Target, a DUF982 domain-containing protein from Mesorhizobium: MKTDVSFDRPVSVALGPSKNVLVNVASANQAAEVLFTKWPNRRGPRHLEARKMVMAALEDLSQSAAARKAFVEAAEEADILVDAGDQ

Starting design, a 71-residue minibinder: QEDDGDIIDIIQYEFKRLFRLFLRLRQKRRQNDEDEESEEGSESDYRIIIRKMRKLLEAEERFMKRKKKKQ

Folding the sequences together gives this model.
């Protein structure tokens, strides 16, 4: 039985205190780990929405595009987005 | 201010614990194949953990809305 959903395109974010740790996020599970355990102190409404959307995707095993979009918006809000999968 | 930070820290701490347990359950199922999946609790634990994580997010959302309205 599946317990994860993959993103169509990975999302790269810069983590760590100096934004020098690049993490490539390619699934709802990976996004949840980053959102819940590695996110910087800047947490606004997009961060909450991303956590909600990623958990919904893990529960339904669907809607990976919506979860990815919410994750990208949260990364933009926190100023850690490096690459949203477009070259 | 410290009280508000403590509530958010508690929510995040509990969520982190639940998420790590969720990951370990999923890894064990993939490693052990079908025979160990008959340990019937893993499907129920998965759903329970997801539900608890969603409830924590709803509590955080209510707390953030209350704080914003007070401002």
């Amino acid at each position: 039985m599946k317990t994860d959903v993959s993103f169509d395109r990975p999302v790269s974010v810069a983590l760590g205190p100096s934004k020098n740790v690049l993490v490539n996020v390619a699934s709802a599970n990976q996004a949840a780990e980053v959102l819940f355990t590695k996110w910087p102190n800047r947490r606004g409404p997009r961060h909450l929405e991303a956590r909600k959307m990623v958990m919904a995707a893990l529960e339904d095993l669907s809607q990976s595009a919506a979860a990815r979009k919410a994750f990208v918006e949260a990364a933009e809000e926190a100023d850690i987005l490096v690459d949203a999968g477009d070259q | 201010q410290e009280d508000d930070g403590d509530i958010i820290d508690i929510i995040q701490y509990e969520f982190k614990r639940l998420f790590r347990l969720f990951l370990r359950l999923r890894q064990k199922r993939r490693q052990n194949d079908e025979d160990e999946e008959s340990e019937e609790g893993s499907e129920s634990d998965y759903r329970i953990i997801i539900r608890k994580m969603r409830k924590l997010l709803e509590a955080e959302e209510r707390f953030m809305k209350r704080k914003k309205k007070k401002q």

The target's site was largely helical, with hydrophobic F36, L48, M55 and L58 among charged residues such as R51, K52 and E59, and with M1, T3 and R43 in loops. The binder's first helix lay against target A32, E33, F36 and T37, and its second ran along the target from L48 to E59. All structures and outcomes here were computed, so every change in binding is a prediction rather than a measurement. Each mutant was built on, and compared with, the best design up to that point, called the parent.

R54E+E61I, in the binder's second helix, was predicted to weaken binding. In the parent, R54 formed a salt bridge with target E59, while E61 paired with target K52 and rested on L48. The mutant could not be placed reliably, but its chemistry suggests a cause: neither salt bridge could survive, and glutamate at 54 would face another negative charge.

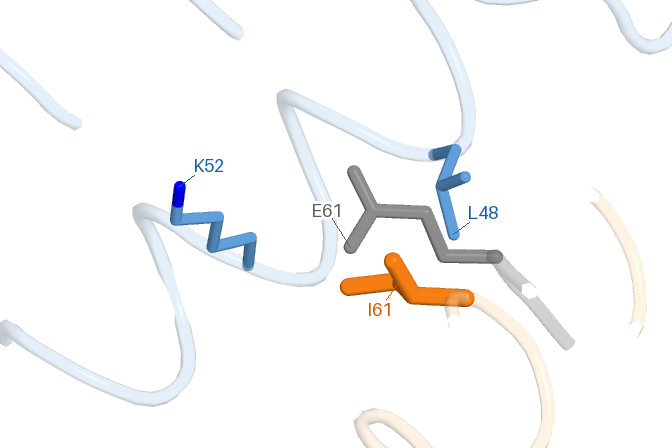
E61I is shown beside target L48 and K52, with the old side chain gray, the new one orange and target residues blue. Only one of the repeated predictions is pictured each time, with dashes for its possible hydrogen bonds; some don't hold up in repeat predictions, and the text doesn't count them.

Q12M+L23F+E60N ranked lower than the parent. In the first helix, Q12 had hydrogen-bonded to target R43 and L23 had grazed target N29; in the second, E60 had lain against target L48 and paired with R51. No dependable complex emerged. Losing either polar contact could account for the drop.

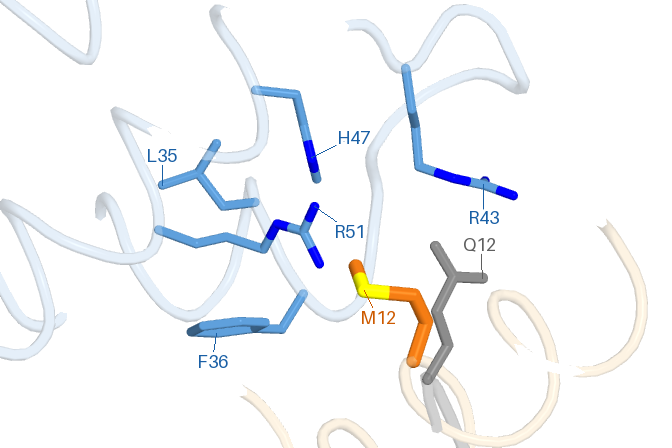
Q12M is shown among target L35, F36, R43, H47 and R51.

Y46A+I50V+E60A was predicted to bind far worse. All three substitutions shortened second-helix side chains: Y46 had touched target T3, I50 had covered target M55 and E59, and E60 had engaged target L48 and R51. The binder's placement became uncertain, plausibly because it gave up packing and a salt bridge at once.

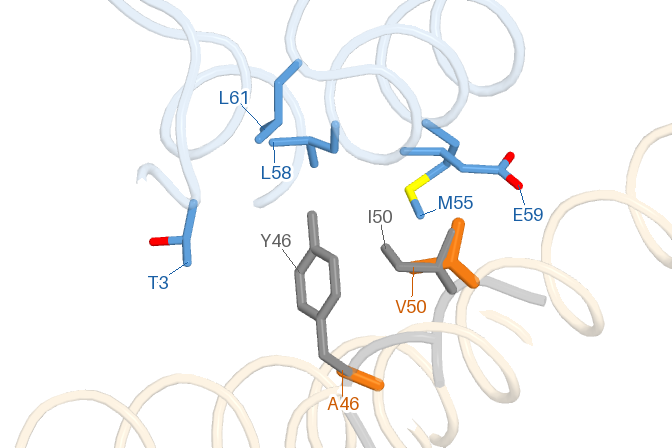
I50V and Y46A are shown with target T3, M55, L58, E59 and L61.

F15W+R26N, in the first helix, left predicted binding about the same. Tryptophan kept the contact with target F36 but not M55. Asparagine traded the arginine's links to target T3 and D4 for a hydrogen bond to target N29. Packing gained elsewhere, including binder F22 against target L58, may have balanced the losses. The parent was retained.

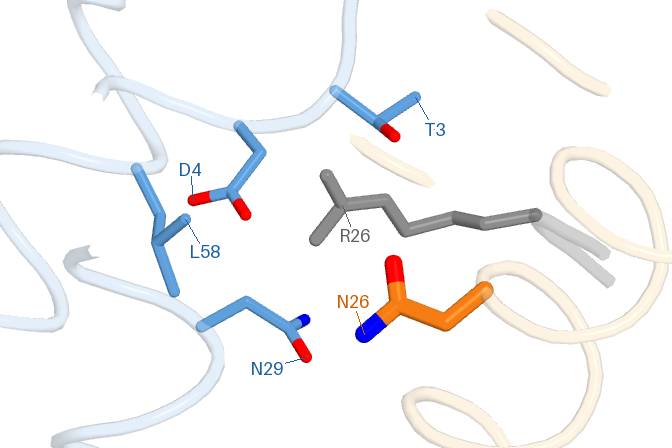
R26N is shown with target T3, D4, N29 and L58.

K16I ranked level with the parent and was not kept. The first-helix lysine had leaned on target T37, whereas isoleucine found no lasting partner. Binder F15 also left target M55, while binder R54 reached target A56. The lysine's contact therefore seemed dispensable.

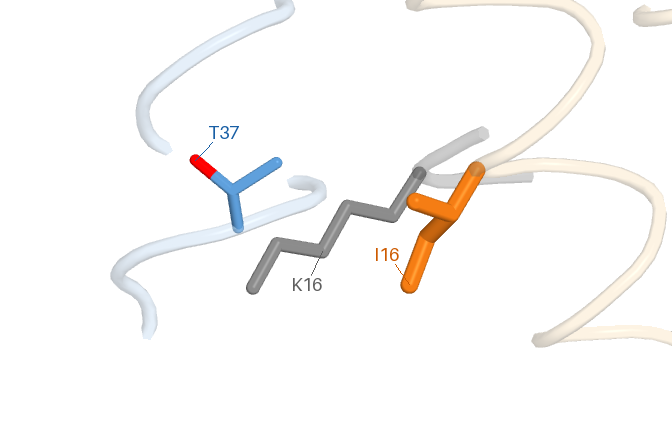
K16I is shown next to target T37.

L23F+R30S+Y46H was expected to have little effect on affinity. In the first helix, position 23 exchanged a glancing contact with target N29 for one with E33, and position 30 lost its faint touch on target T3. Histidine at 46 did not maintain the tyrosine's packing on T3 either. These contacts apparently mattered little or were offset by small shifts elsewhere, and the parent stayed.

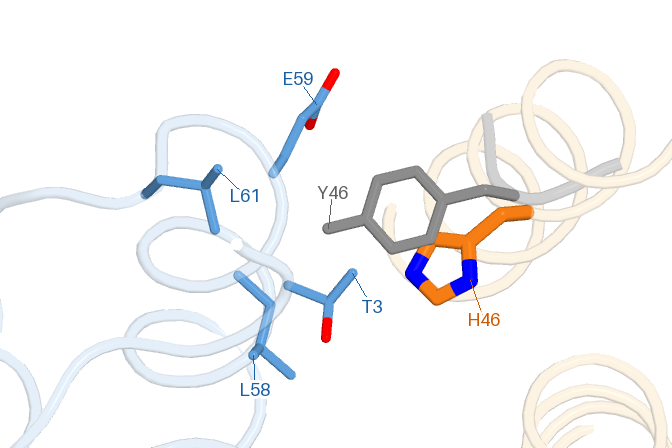
Y46H is shown with target T3, L58, E59 and L61.

K16D+R26L was predicted to bind about as well as the parent, which remained in place. Aspartate let go of target T37, although binder F19 picked up that residue. Leucine only skimmed target T3 and N29, without the arginine's hydrogen bond to T3 or salt bridge to D4. Exposed polar interactions compete with water, which may be why their loss was tolerated.

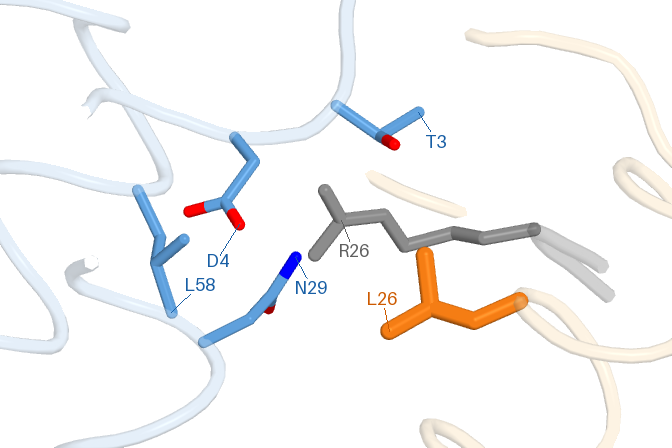
R26L is shown beside target T3, D4, N29 and L58.

R26L+L57V+E60L was less likely to bind, by the model, and gave no trustworthy arrangement. Since R26L had just been tolerated, the second-helix substitutions were the likelier cause. L57 had nestled among target R51, K52 and M55, where valine would have less reach, and leucine at 60 could not form the salt bridge to target R51.

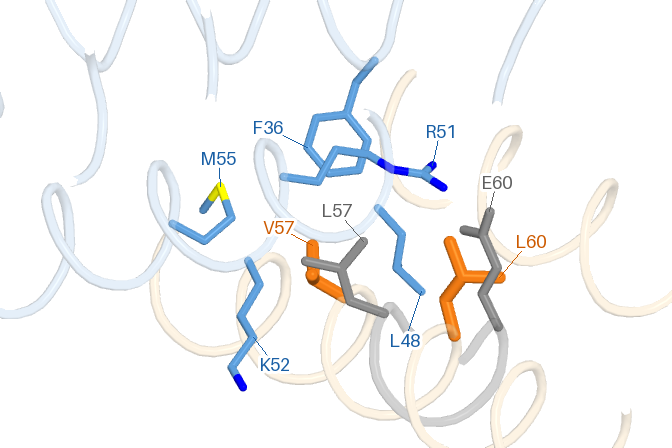
L57V and E60L are shown with target F36, L48, R51, K52 and M55.

M53I was predicted to strengthen binding, and this mutant became the parent. The second-helix methionine had contacted target M55, while isoleucine reached both M55 and F36. A branched, less flexible side chain probably fitted this hydrophobic patch more snugly. Binder R54 also settled against target M55 and A56, though binder F19 and R26 lost packing with target A32 and T3, respectively.

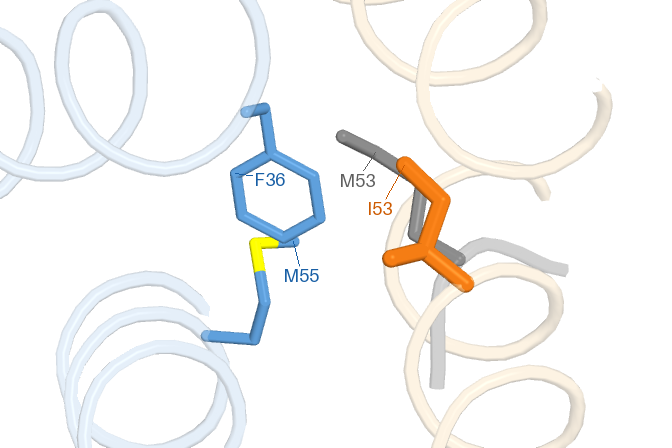
M53I is shown against target F36 and M55.

L57A+E60G ranked far lower than this new parent. L57 had been surrounded by target F36, L48, R51 and K52, and E60 had held its salt bridge to target R51. The complex could not be modelled with confidence. Alanine and glycine would supply little of that contact, and glycine might also loosen the second helix.

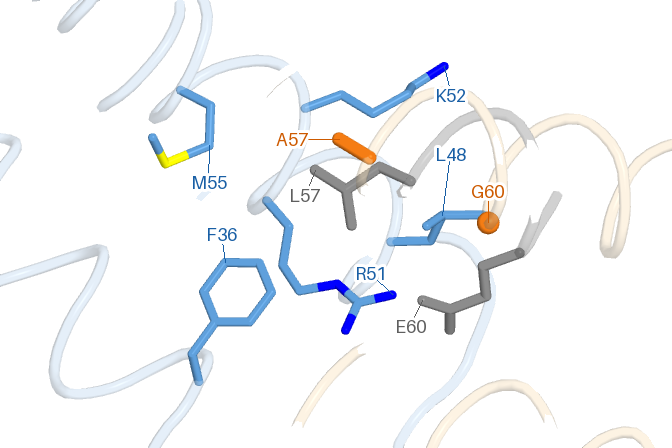
L57A and E60G are shown with target F36, L48, R51, K52 and M55.

F15Q+R47L+R54Q was expected to enhance affinity, and all three substitutions were carried forward. F15 had lain against target A32, E33 and F36; glutamine kept F36 and added a hydrogen bond to target R51. In the second helix, L47 brushed target E59 where arginine had made no steady contact. Q54 hydrogen-bonded to that same glutamate, replacing a salt bridge and giving up packing on target M55 and A56. Glutamine may suit borders between hydrophobic and charged surface, but no substitution could be credited alone.

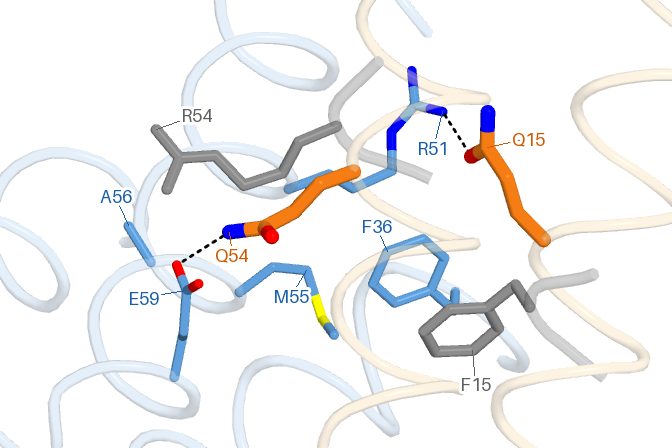
F15Q and R54Q are shown with target F36, R51, M55, A56 and E59, the old binder overlaid on the new pose.

R26A+E39L made no appreciable difference to predicted binding and was set aside. Alanine removed the hydrogen bond to target T3 and the salt bridge to D4, again suggesting that the arginine contributed little overall. Position 39, in the second helix, had no consistent partner before or after.

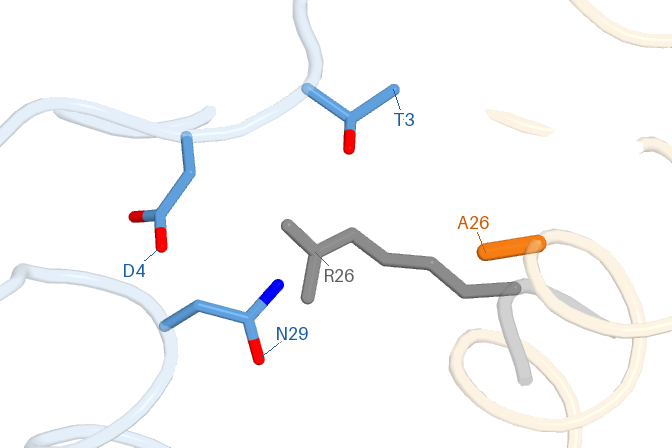
R26A is shown near target T3, D4 and N29.

E39L alone ranked alongside the parent and was not adopted. Neither side chain engaged the target steadily, and a new hydrogen bond from binder Y46 to the backbone of target T3 brought no evident benefit. This made it unlikely that E39L had masked a cost of R26A.

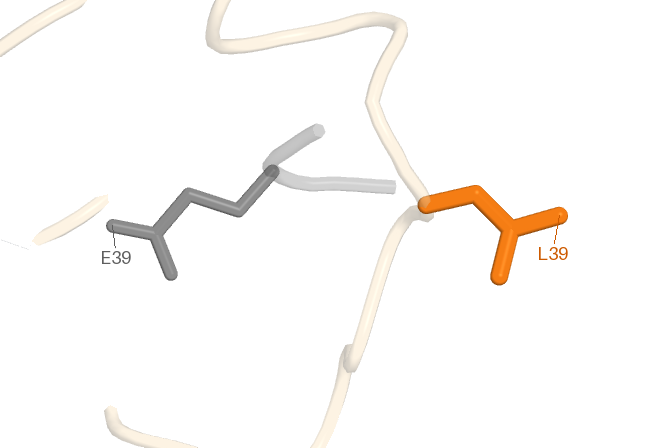
E39L is shown with the old binder overlaid on the new pose and no target residue near enough to draw.

R26L+R29M was predicted to bind better and became the parent. Late in the first helix, leucine replaced the polar links to target T3 and D4 with packing on T3, and methionine settled against target M1, which R29 had only grazed. Elsewhere, binder F19 reached target M55, binder L57 reached target F36, and binder Y46 hydrogen-bonded to the backbone of target L58. Nonpolar side chains may suit the target's N-terminus, although R26L had brought no gain in earlier combinations.

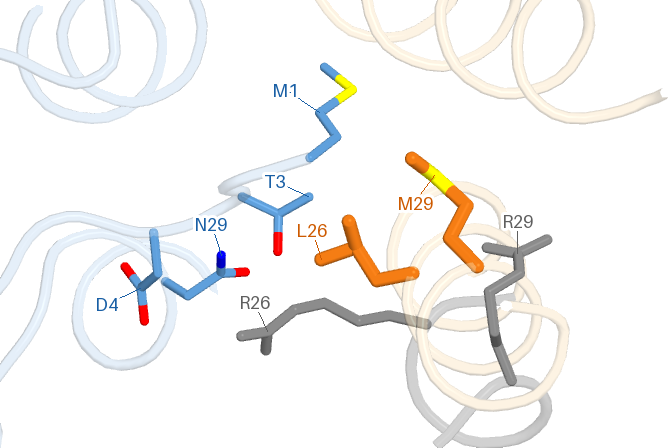
R26L and R29M are shown with target M1, T3, D4 and N29.

D4L+Y46R+E61Q ranked higher and was carried forward whole. Binder position 4, early in the first helix, had no regular target contact either way. R46 preserved the tyrosine's contact with target T3 and its hydrogen bond to the L58 backbone, but not its packing on target M1 and L58. Q61 stayed on target L48 and turned the salt bridge with K52 into a hydrogen bond. Although binder E39 now met target M1, the contacts did not clearly explain the gain.

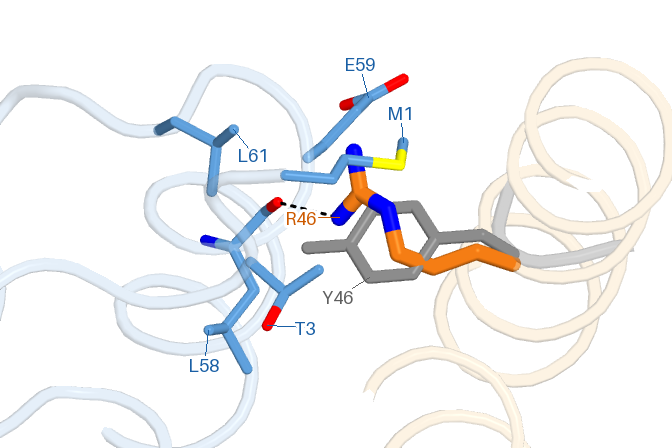
Y46R is shown with target M1, T3, L58, E59 and L61.

E60R was expected to reduce affinity sharply. The glutamate had rested on target L48 and paired with target R51, and with arginine there the binder had no reliable placement. Attraction had probably turned into repulsion. This single substitution also supported the suspicion that losing E60 had hurt the earlier mutants carrying asparagine, alanine, leucine or glycine there.

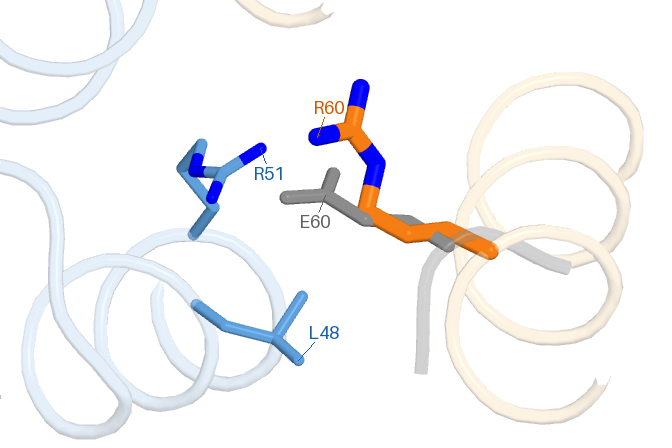
E60R is shown beside target L48 and R51, the mutant overlaid on the parent's pose.

E37G was about as likely to bind as the parent, by the model, and was not retained. Neither residue at this second-helix position held a contact with the target. Glycine often destabilizes helices, but no penalty was apparent here.

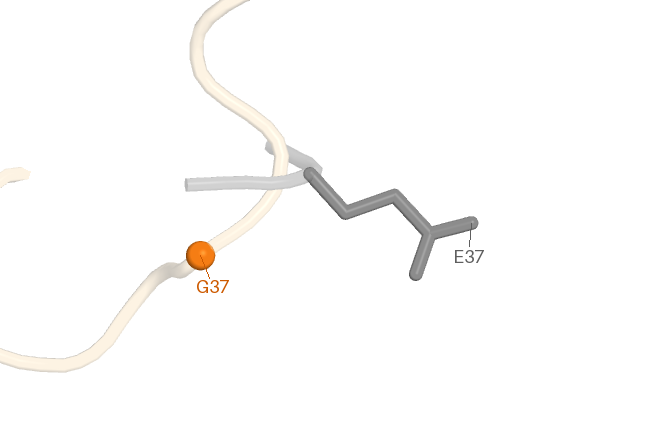
E37G is shown with the old binder superposed on the new pose and no target residue within drawing range.

F19V left expected affinity essentially unchanged, so the parent stood. In the first helix, phenylalanine had spanned target A32, E33, F36 and M55. Valine touched target F36 and T37, while binder L57 regained target F36. A smaller hydrophobic side chain seemed sufficient.

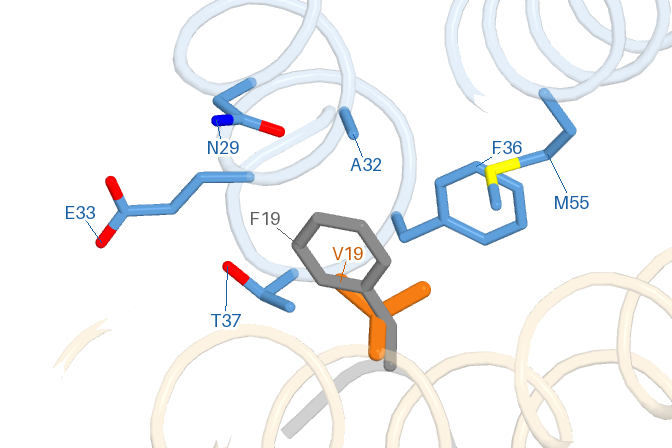
F19V is shown among target N29, A32, E33, F36, T37 and M55.

F19H was predicted to weaken binding greatly. Histidine touched only target T37, and binder F22 took over target A32, E33 and F36. Along the same helix, Q12, Q15 and K16 lost their respective contacts with target R43, F36 and T37. Since valine had been tolerated, the likely problem was polarity: histidine may have been unwelcome on this nonpolar surface, shifting the helix.

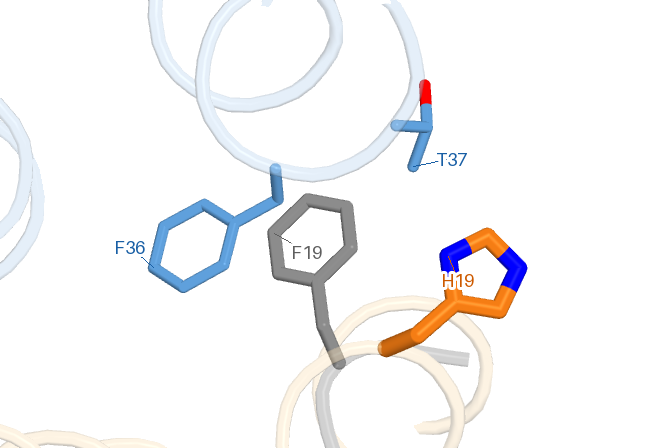
F19H is shown with target F36 and T37, the old binder overlaid on the new pose.

The best design overall carried D4L+F15Q+R26L+R29M+Y46R+R47L+M53I+R54Q+E61Q. It ranked far higher than the starting design, and its interface was predicted with confidence.

Final design: QEDLGDIIDIIQYEQKRLFRLFLRLLQKMRQNDEDEESEEGSESDRLIIIRKIQKLLEAEQRFMKRKKKKQ

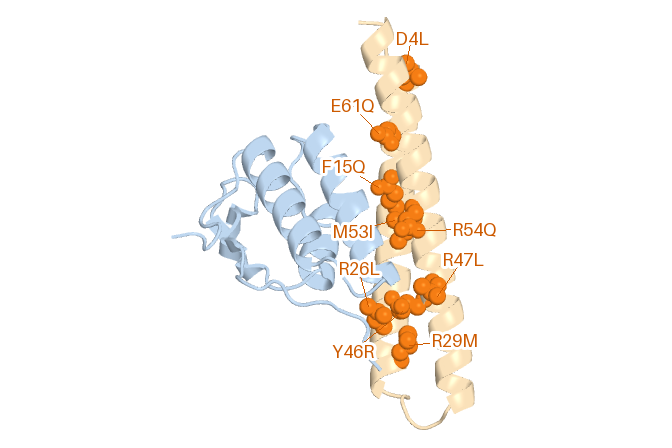
The final complex is shown with the target pale blue, the binder pale orange and side chains that differ from the start as orange spheres.

Against this target, the predictions favored a hydrophobic center, with binder F19, I50 and I53 covering the patch around target F36 and M55, and binder L57 lying along target R51 and K52. Isoleucine at 53 was the only gain traced to a single substitution, and position 19 accepted either phenylalanine or valine. Around that center, they favored glutamate at 60 facing target R51, and glutamines at 12, 15, 54 and 61 hydrogen-bonding to target R43, R51, E59 and K52, respectively. Near target M1 and T3, leucine at 26 and methionine at 29 were favored as a pair.

The clearest things to avoid, by the model, were histidine at 19 and a positive charge at 60; indeed, every mutant that replaced E60 ranked lower. Shrinking binder I50 or L57, or placing an acid opposite target E59, also looked unfavorable, though those substitutions were only tried in combination with others.